# Designing a nanobody against an actinomycete beta/gamma crystallin domain

The target is a Streptomyces killer toxin-like beta/gamma crystallin domain-containing protein from Actinomycetes, or possibly one domain of it: MNQRAKRVVLSTLTTVVAAASLTLATTTQASAIDKVPCSSGEFLQIDIHPTHGPTQPLCYANAGTLEFARGWWITKISTGNNRVQWHGDGRWQPDTPINKWTVFTWPNHPGGVSVTGIRIL

The starting binder is a nanobody (VHH): QVQLQESGGGLVQPGGSLRLSCSASGSISSIDLAGWYRQALGKQRELVANINDNGFTYYIDSVKGRFTISRDNAKNMVYLQMNSLKPEDTAVYFCNAHIANPYGPEPTPQYWGQGTQVTVSS

Co-folded model of the target and the binder:
């Protein structure tokens, strides 16, 4: 009787612990910069695509850094009200950040350049 | 070569309205960002409003609710409707456009108009 009651209690506690673990995982996930709807020209907009996919705009606000895995290509940076760098070829660039209200492209690379990070300063 | 031409400036009483127009001509592939800047006597040129190629706008706080920027891509035109004008709006207004060039440079080239005077008499 005691061993079966302990198993039922442990099964219930295990379910609660699993839910709490998911909550802890979500609360420890840090966002370096804020992803926002592309609803204002003041936001940083990047036009980005995966190696085998269509280009789509993503928008960001507030200072910080976003890093991501290889396999992404950036075709345009519209800085809005932000000073911006991107990470490519193993470095953050350009050394002098792209100024506010600047559209930055790669005319010699129509499919864009490989990107692993974006930074608002 | 791209050229920008402003029109619609002038003298107006406080509370009045003006509509500025900017015509882009020459080798225009696309206007990625267009806007209006102003420069009052003895001050630095400041952004007033802009509009990107997706139609999203930005306005400085001092003009929000009074000024409206718009664009006509088919005509390569940019407009600034200025309502409820105040003496502090007195300045030379400059059209600015970032126009894509498939041969470079990486920052999309910027072009400026010559400016049009807006004077709001007190």
């Amino acid at each position: 009787m005691n061993q079966r009651a302990k198993r039922v209690v442990l099964s219930t506690l295990t379910t609660v612990v699993a839910a709490a673990s998911l909550t802890l995982a979500t609360t420890t996930q840090a966002s370096a910069i804020d992803k926002v709807p592309c609803s204002s020209g003041e936001f940083l907009q990047i036009d980005i695509h995966p190696t085998h996919g269509p280009t789509q705009p993503l928008c960001y606000a507030n200072a910080g850094t976003l890093e991501f895995a290889r396999g992404w290509w950036i075709t345009k940076i519209s800085t809005g009200n932000n000073r911006v760098q991107w990470h490519g070829d193993g470095r953050w660039q350009p050394d002098t950040p792209i100024n506010k209200w600047t559209v930055f492209t790669w005319p010699n690379h129509p499919g864009g350049v490989s990107v692993t990070g974006i930074r608002i300063l | 070569q791209v050229q920008l031409q402003e029109s619609g400036g002038g003298l107006v009483q406080p509370g009045g309205s003006l509509r500025l127009s900017c015509s882009a001509s020459g080798s225009i592939s696309s206007i990625d960002l267009a806007g209006w800047y102003r420069q009052a006597l003895g001050k630095q040129r400041e952004l007033v409003a802009n509009i990107n190629d997706n139609g999203f706008t930005y306005y400085i706080d001092s003009v929000k609710g009074r000024f409206t920027i718009s664009r006509d891509n088919a005509k390569n035109m940019v407009y600034l409707q200025m309502n409820s004008l105040k003496p502090e709006d007195t300045a030379v207004y400059f059209c600015n456009a970032h126009i894509a060039n498939p041969y470079g440079p990486e920052p999309t080239p910027q072009y400026w108009g010559q400016g049009t005077q807006v004077t709001v008499s007190s």

Residues are numbered sequentially along each chain, not by an antibody scheme. Nothing here is measured in a laboratory: structures and binding effects alike are computed predictions.

The site includes the target's loop residues Cys38 to Glu42, its strand residues Gln45 and Lys76, and a second loop stretch from Trp101 to Asn108. In the starting model, the binder's CDR2 lies against the first loop and CDR3 runs along the second. Binder Leu33, Leu47, Asn50 and Tyr58 surround target Trp101, while binder Asp32 and Asp53 pair with target Lys76. Each step mutates the best design so far, called the parent.

1. E106G and P107L change neighbours in CDR3. Binder Glu106 lies against target Phe104, Thr105 and Trp106 and hydrogen-bonds to Thr105, while binder Pro107 rests on target Phe104. How is predicted binding affected? Negatively, so the parent stays. Gly106 keeps only the backbone-to-backbone bond with target Thr105, and Leu107 merely grazes the target. Contacts shift elsewhere too, with binder Leu33 moving from target Trp101 to Val103. Adding glycine while removing proline may loosen the loop, but the two effects cannot be separated.

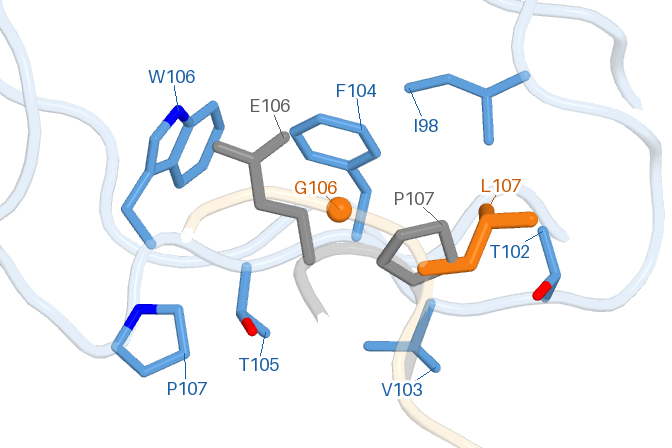
E106G and P107L near target Thr102 to Pro107, with old side chains in gray, new ones in orange and target residues in blue. Here and below, any dashes link polar atoms that lie close in one sampled model; the text follows the consensus of the predictions, so the two can differ.

2. D53N replaces a CDR2 aspartate that forms a salt bridge with target Lys76. Does it sacrifice binding strength? Yes, a great deal by prediction, and it is dropped. The binder can no longer be placed reliably on the target. Asparagine has nearly the shape of aspartate but is neutral, which suggests that the negative charge is what matters opposite this lysine.

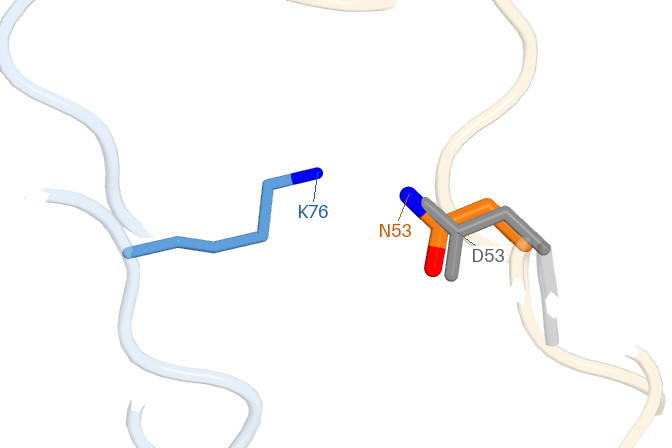
D53N shown with target Lys76.

3. T108L alters a CDR3 threonine that sits against target Val103 and hydrogen-bonds to its backbone. Would you agree that this variant binds better than the parent? The prediction agrees, and T108L is carried forward. Leu108 keeps the packing and the backbone-to-backbone bond with target Val103, giving up threonine's additional hydrogen bond. A nonpolar side chain probably suits the neighbouring valine better.

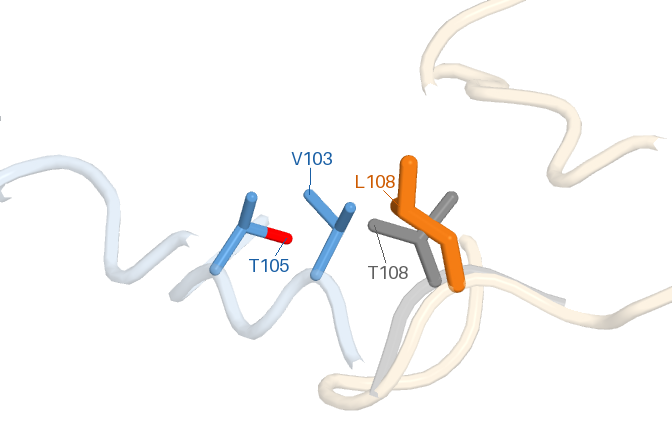
T108L shown with target Val103 and Thr105.

4. N52T and L108F come together. Binder Asn52, in CDR2, only brushes target Gly41 and Gln45, while Leu108 lies on target Val103. Does the pair give the target a stronger partner? No, a far weaker one is predicted, and the parent stays. No dependable model of the complex emerges. The phenyl ring may be too bulky, or the branched threonine may disturb CDR2.

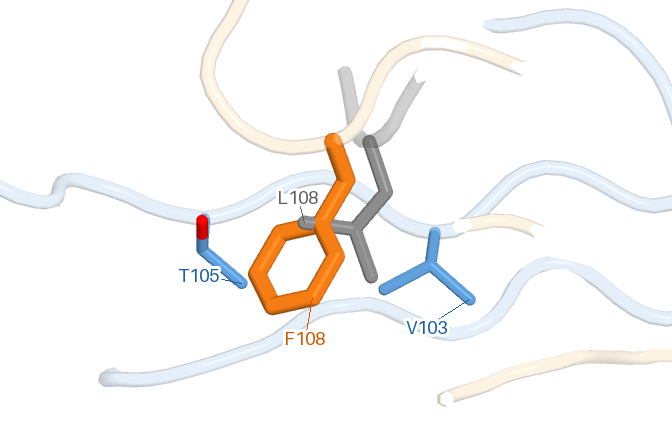
L108F shown with target Val103 and Thr105.

5. T57Y changes a CDR2 residue whose backbone hydrogen-bonds to that of target Gly41. Does it damage binding? It does: modelled binding suffers badly, and Thr57 stays. The variant has no trustworthy position on the target. Tyrosine could in principle make the same backbone bond, so the trouble may lie in fitting its large ring without moving the loop.

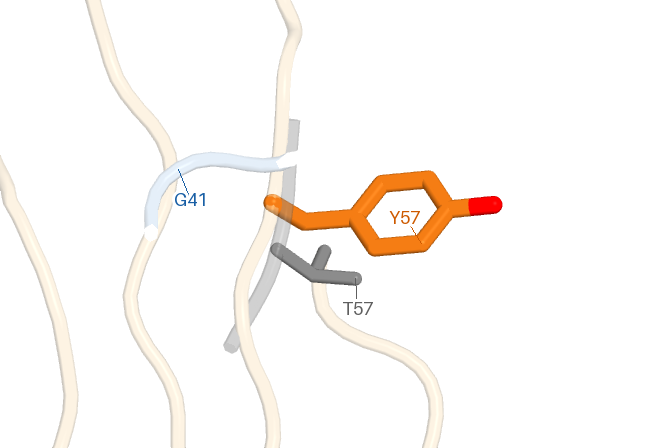
T57Y shown with target Gly41.

6. H98V and G104F put hydrophobic side chains into CDR3. Binder His98 lightly touches target Trp101, Thr102 and Val103, and binder Gly104 just reaches target Pro107. How does binding respond? Very negatively in the prediction, so neither is kept. Val98 packs against target Val103, but the binder's new Phe104 finds no lasting contact, and its Glu106 loses its hydrogen bonds to target Thr105. Either mutation might pull the loop out of alignment.

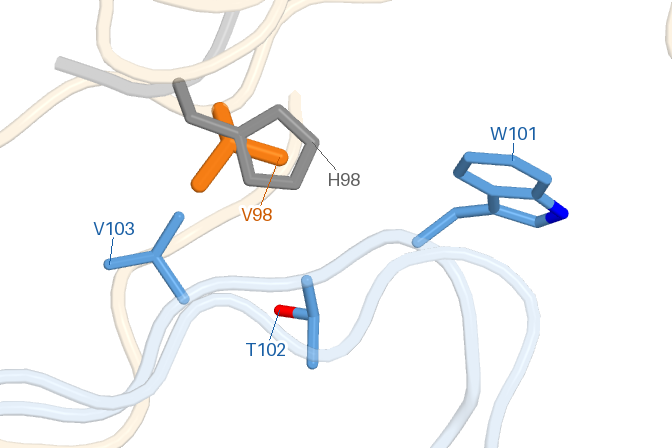
H98V shown with target Trp101, Thr102 and Val103.

7. H98Q and E106G revisit the loosely engaged histidine and the glutamate that lies along target Phe104 and Thr105. Do they cost binding strength? No, predicted strength improves, and this variant becomes the parent. Gln98 hydrogen-bonds to the backbone of target Trp101 and Val103, and Gly106 retains its backbone pairing with target Thr105. Binder Pro105, Pro107 and Leu108 gain packing on target Trp106, Thr102 and Thr105, respectively. Glutamine's amide seems to suit the exposed backbone, and glycine may let the loop settle when both flanking prolines remain. Neither mutation can take the credit alone.

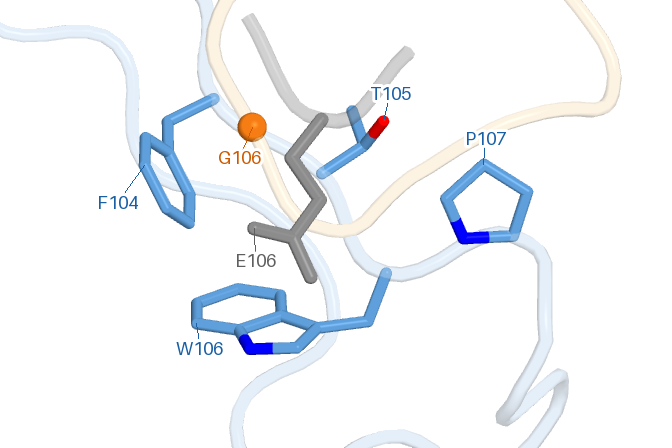
E106G shown with target Phe104, Thr105, Trp106 and Pro107.

8. Q98D replaces the glutamine that bonds to the backbone of target Trp101 and Val103. Is it fair to call this variant a better binder? No, it is predicted to bind far worse, and Gln98 stays. Asp98 scarcely reaches either residue. Aspartate is shorter and its charged side chain cannot donate a hydrogen bond, so it probably pays for shedding water and gets little back.

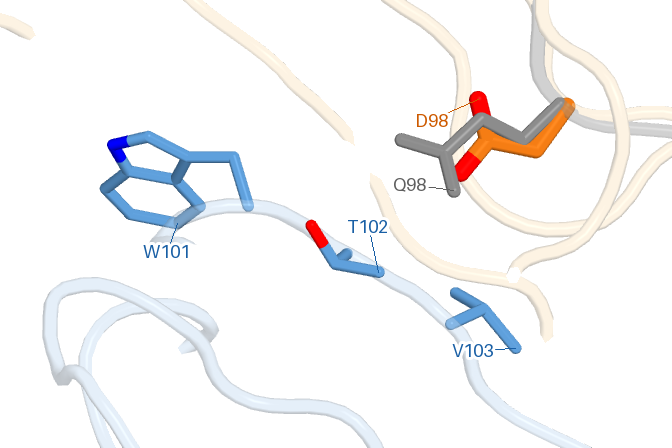
Q98D shown with target Trp101, Thr102 and Val103.

9. Y58L changes a CDR2 tyrosine that rests against target Glu42 and Trp101. Does the target get a stronger partner? No, the computed partner is much weaker, and Tyr58 stays. Leu58 touches the same residues, so the contacts alone do not explain the loss. A broad aromatic ring may cover the tryptophan in a way leucine cannot.

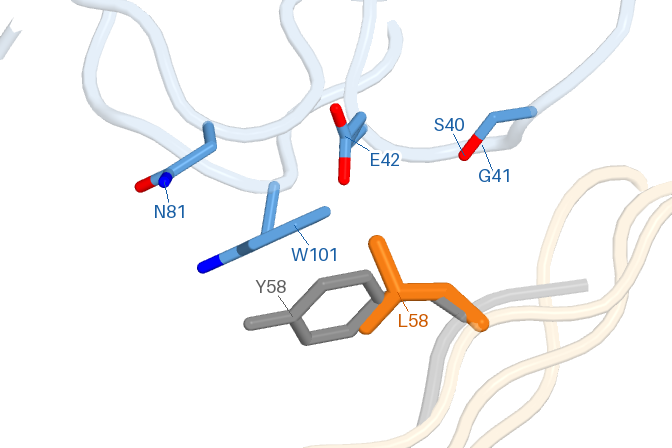
Y58L shown with target Ser40, Gly41, Glu42, Asn81 and Trp101.

10. F56N and N101S alter CDR2 and CDR3. Binder Phe56 lies across target Cys38, Ser39 and Ser40, while binder Asn101 grazes target Pro107. Do they harm binding? They don't: predicted binding improves, and both are carried forward. Asn56 still packs against the target's serines and adds a hydrogen bond to the backbone of Cys38. Binder Asn54 regains the bond to target Gln45 seen in the starting model, and Ser101 remains peripheral. A smaller residue at 56 may fit this polar loop more easily, though N101S could also contribute.

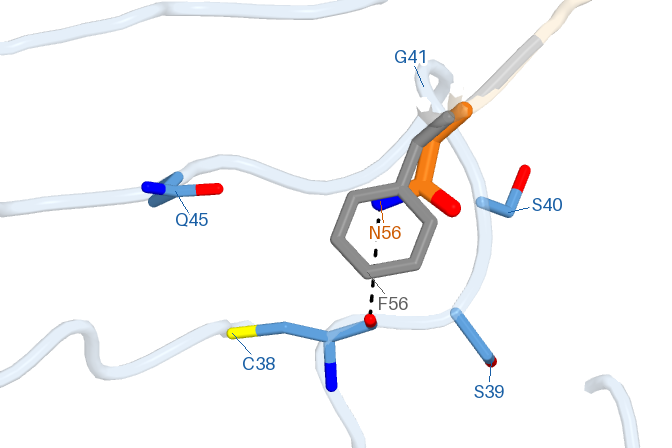
F56N shown with target Cys38 to Gly41 and Gln45.

11. N54F and S101I replace binder Asn54, bonded to target Gln45, and binder Ser101, at the edge of target Pro107. What is the effect on binding? A negative one is predicted, and the parent stays. Phe54 trades the hydrogen bond for packing on target Pro57, while Ile101 makes little contact. Binder Asn56, Pro107 and Leu108 each lose some packing, which suggests that the binder sits less snugly overall.

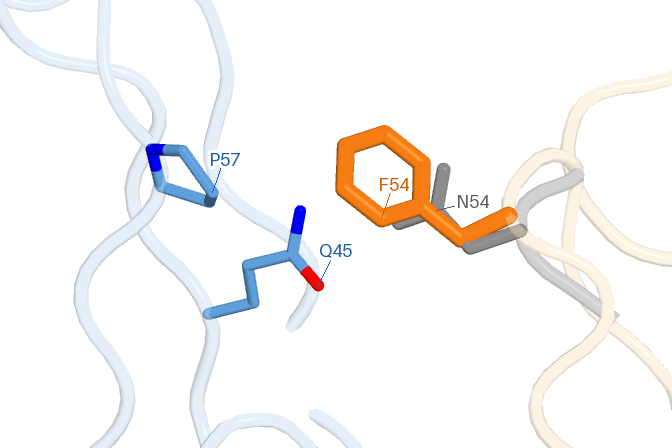
N54F shown with target Gln45 and Pro57.

12. N56L and Y103K change the asparagine lying along target Cys38 to Ser40 and a CDR3 tyrosine that skims target Pro107. Is binding strength sacrificed? No, predicted strength is about preserved, though without a gain the parent stays. Leu56 packs against target Ser39 and Ser40, and binder Lys103 remains marginal. The hydrogen bonds to target Cys38 and Gln45 disappear, so they appear dispensable, unless the lysine somehow compensates.

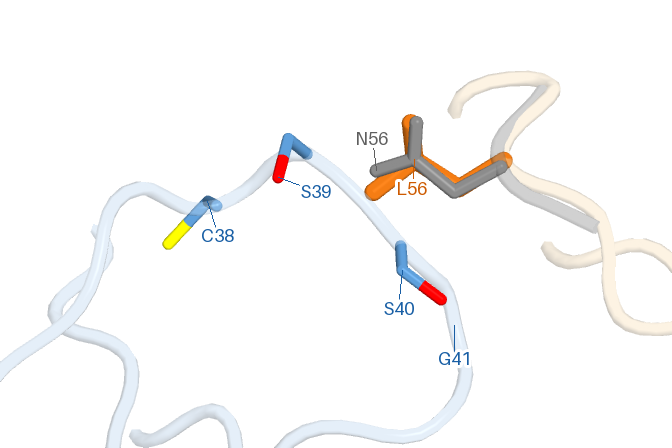
N56L shown with target Cys38, Ser39, Ser40 and Gly41.

13. P107Q and L108Y replace binder Pro107, which rests on target Thr102 and Phe104, and Leu108, which rests on target Val103 and Thr105. Would you accept the claim that this variant binds better? The prediction rejects it: binding is far worse, and both are dropped. Tyr108 keeps leucine's contacts, but Gln107 loses target Phe104, and binder Pro105 leaves target Trp106. As in step 1, losing proline may unsettle the loop, although tyrosine's bulk could share the blame.

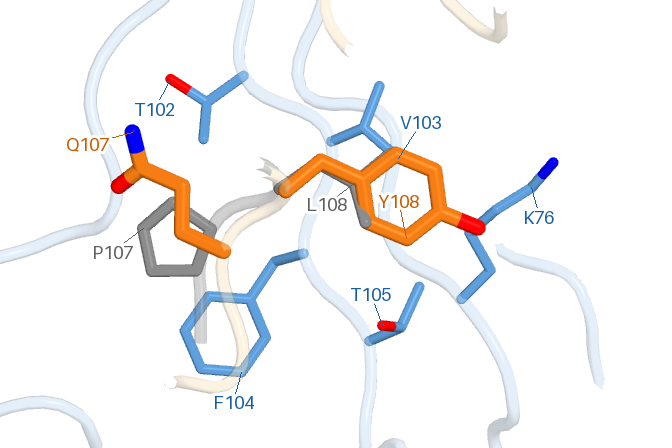
P107Q and L108Y shown with target Lys76 and Thr102 to Thr105.

14. Q98N shortens the side chain bonded to target Trp101 and Val103, while G106E restores glutamate where glycine pairs with target Thr105. Do they make a stronger partner for the target? No, a weaker one is expected, and the parent stays. Glu106 recovers its original contacts, but Asn98 makes only glancing contact, and binder Pro105 and Pro107 lose target Trp106 and Thr102, respectively. Asparagine offers the same amide as glutamine, so reach probably matters at 98, though this step does not isolate it.

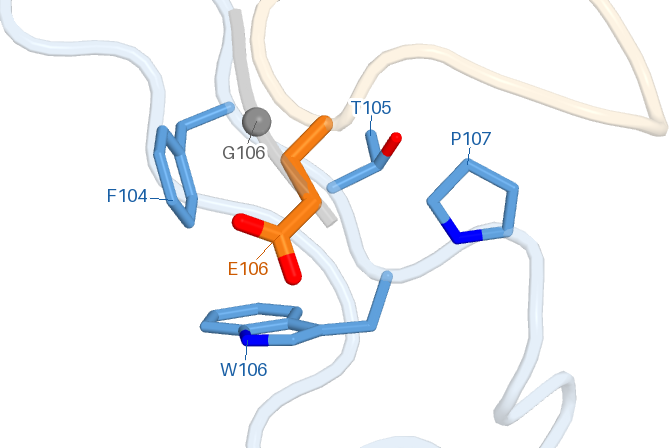
G106E shown with target Phe104, Thr105, Trp106 and Pro107.

15. L108D puts an acid in place of the leucine against target Val103 and Thr105. Is binding damaged? It is: predicted binding suffers greatly, and Leu108 stays. Asp108 keeps the backbone bond and packing with target Val103 and even hydrogen-bonds to Thr105. That bond probably cannot repay the cost of placing a charge against a nonpolar surface.

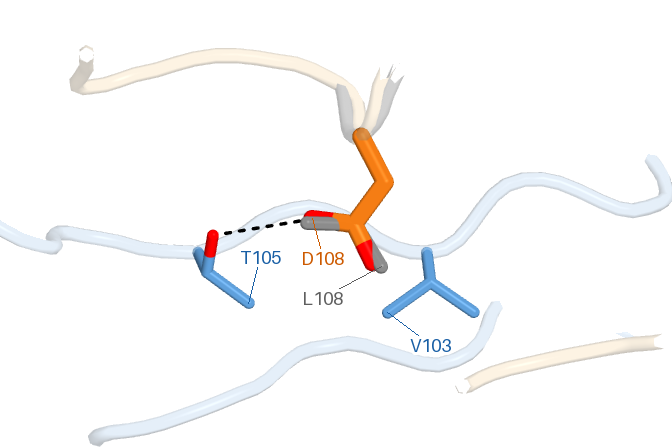
L108D shown with target Val103 and Thr105.

The best design overall comes from step 10 and carries F56N, H98Q, N101S, E106G and T108L. It is predicted to bind far better than the starting nanobody, and its interface is modelled with confidence.

Its sequence is: QVQLQESGGGLVQPGGSLRLSCSASGSISSIDLAGWYRQALGKQRELVANINDNGNTYYIDSVKGRFTISRDNAKNMVYLQMNSLKPEDTAVYFCNAQIASPYGPGPLPQYWGQGTQVTVSS

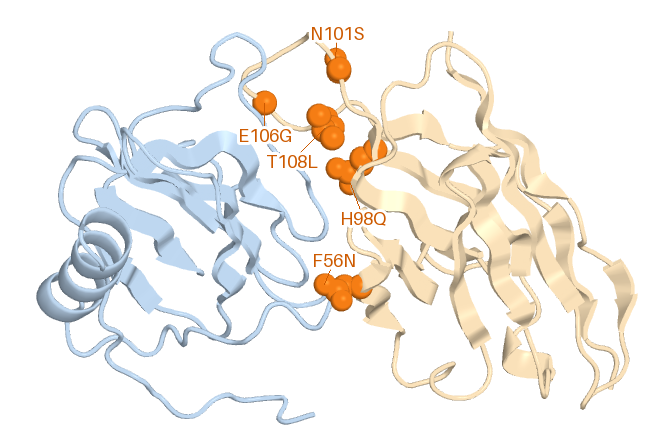
The whole final complex, with the target in pale blue, the binder in pale orange and the side chains that differ from the start as orange spheres.

The predictions favor a binder whose CDR3 follows the target's backbone from Trp101 to Trp106. That calls for a long, neutral amide at binder position 98 and an aliphatic side chain such as leucine at 108. Between them, the favored run is Pro105, Gly106 and Pro107, though the glycine is only seen to help alongside Gln98.

In the binder's CDR2, the predictions favor a negative charge at 53 facing target Lys76, tyrosine at 58 against target Trp101, and compact threonine at 57. Position 56 appears to accept asparagine or leucine, and the best design keeps asparagine at 54. Binder Asp32, Leu33, Leu47 and Asn50 also support the interface, but are never varied.

The clearest things to avoid are aspartate at 98 or 108, neutralizing Asp53, a bulky ring at 57 and trading Tyr58 for leucine. Replacing binder Pro107 or putting an aromatic ring at 108 also looks unfavorable, though that evidence comes only from paired mutations.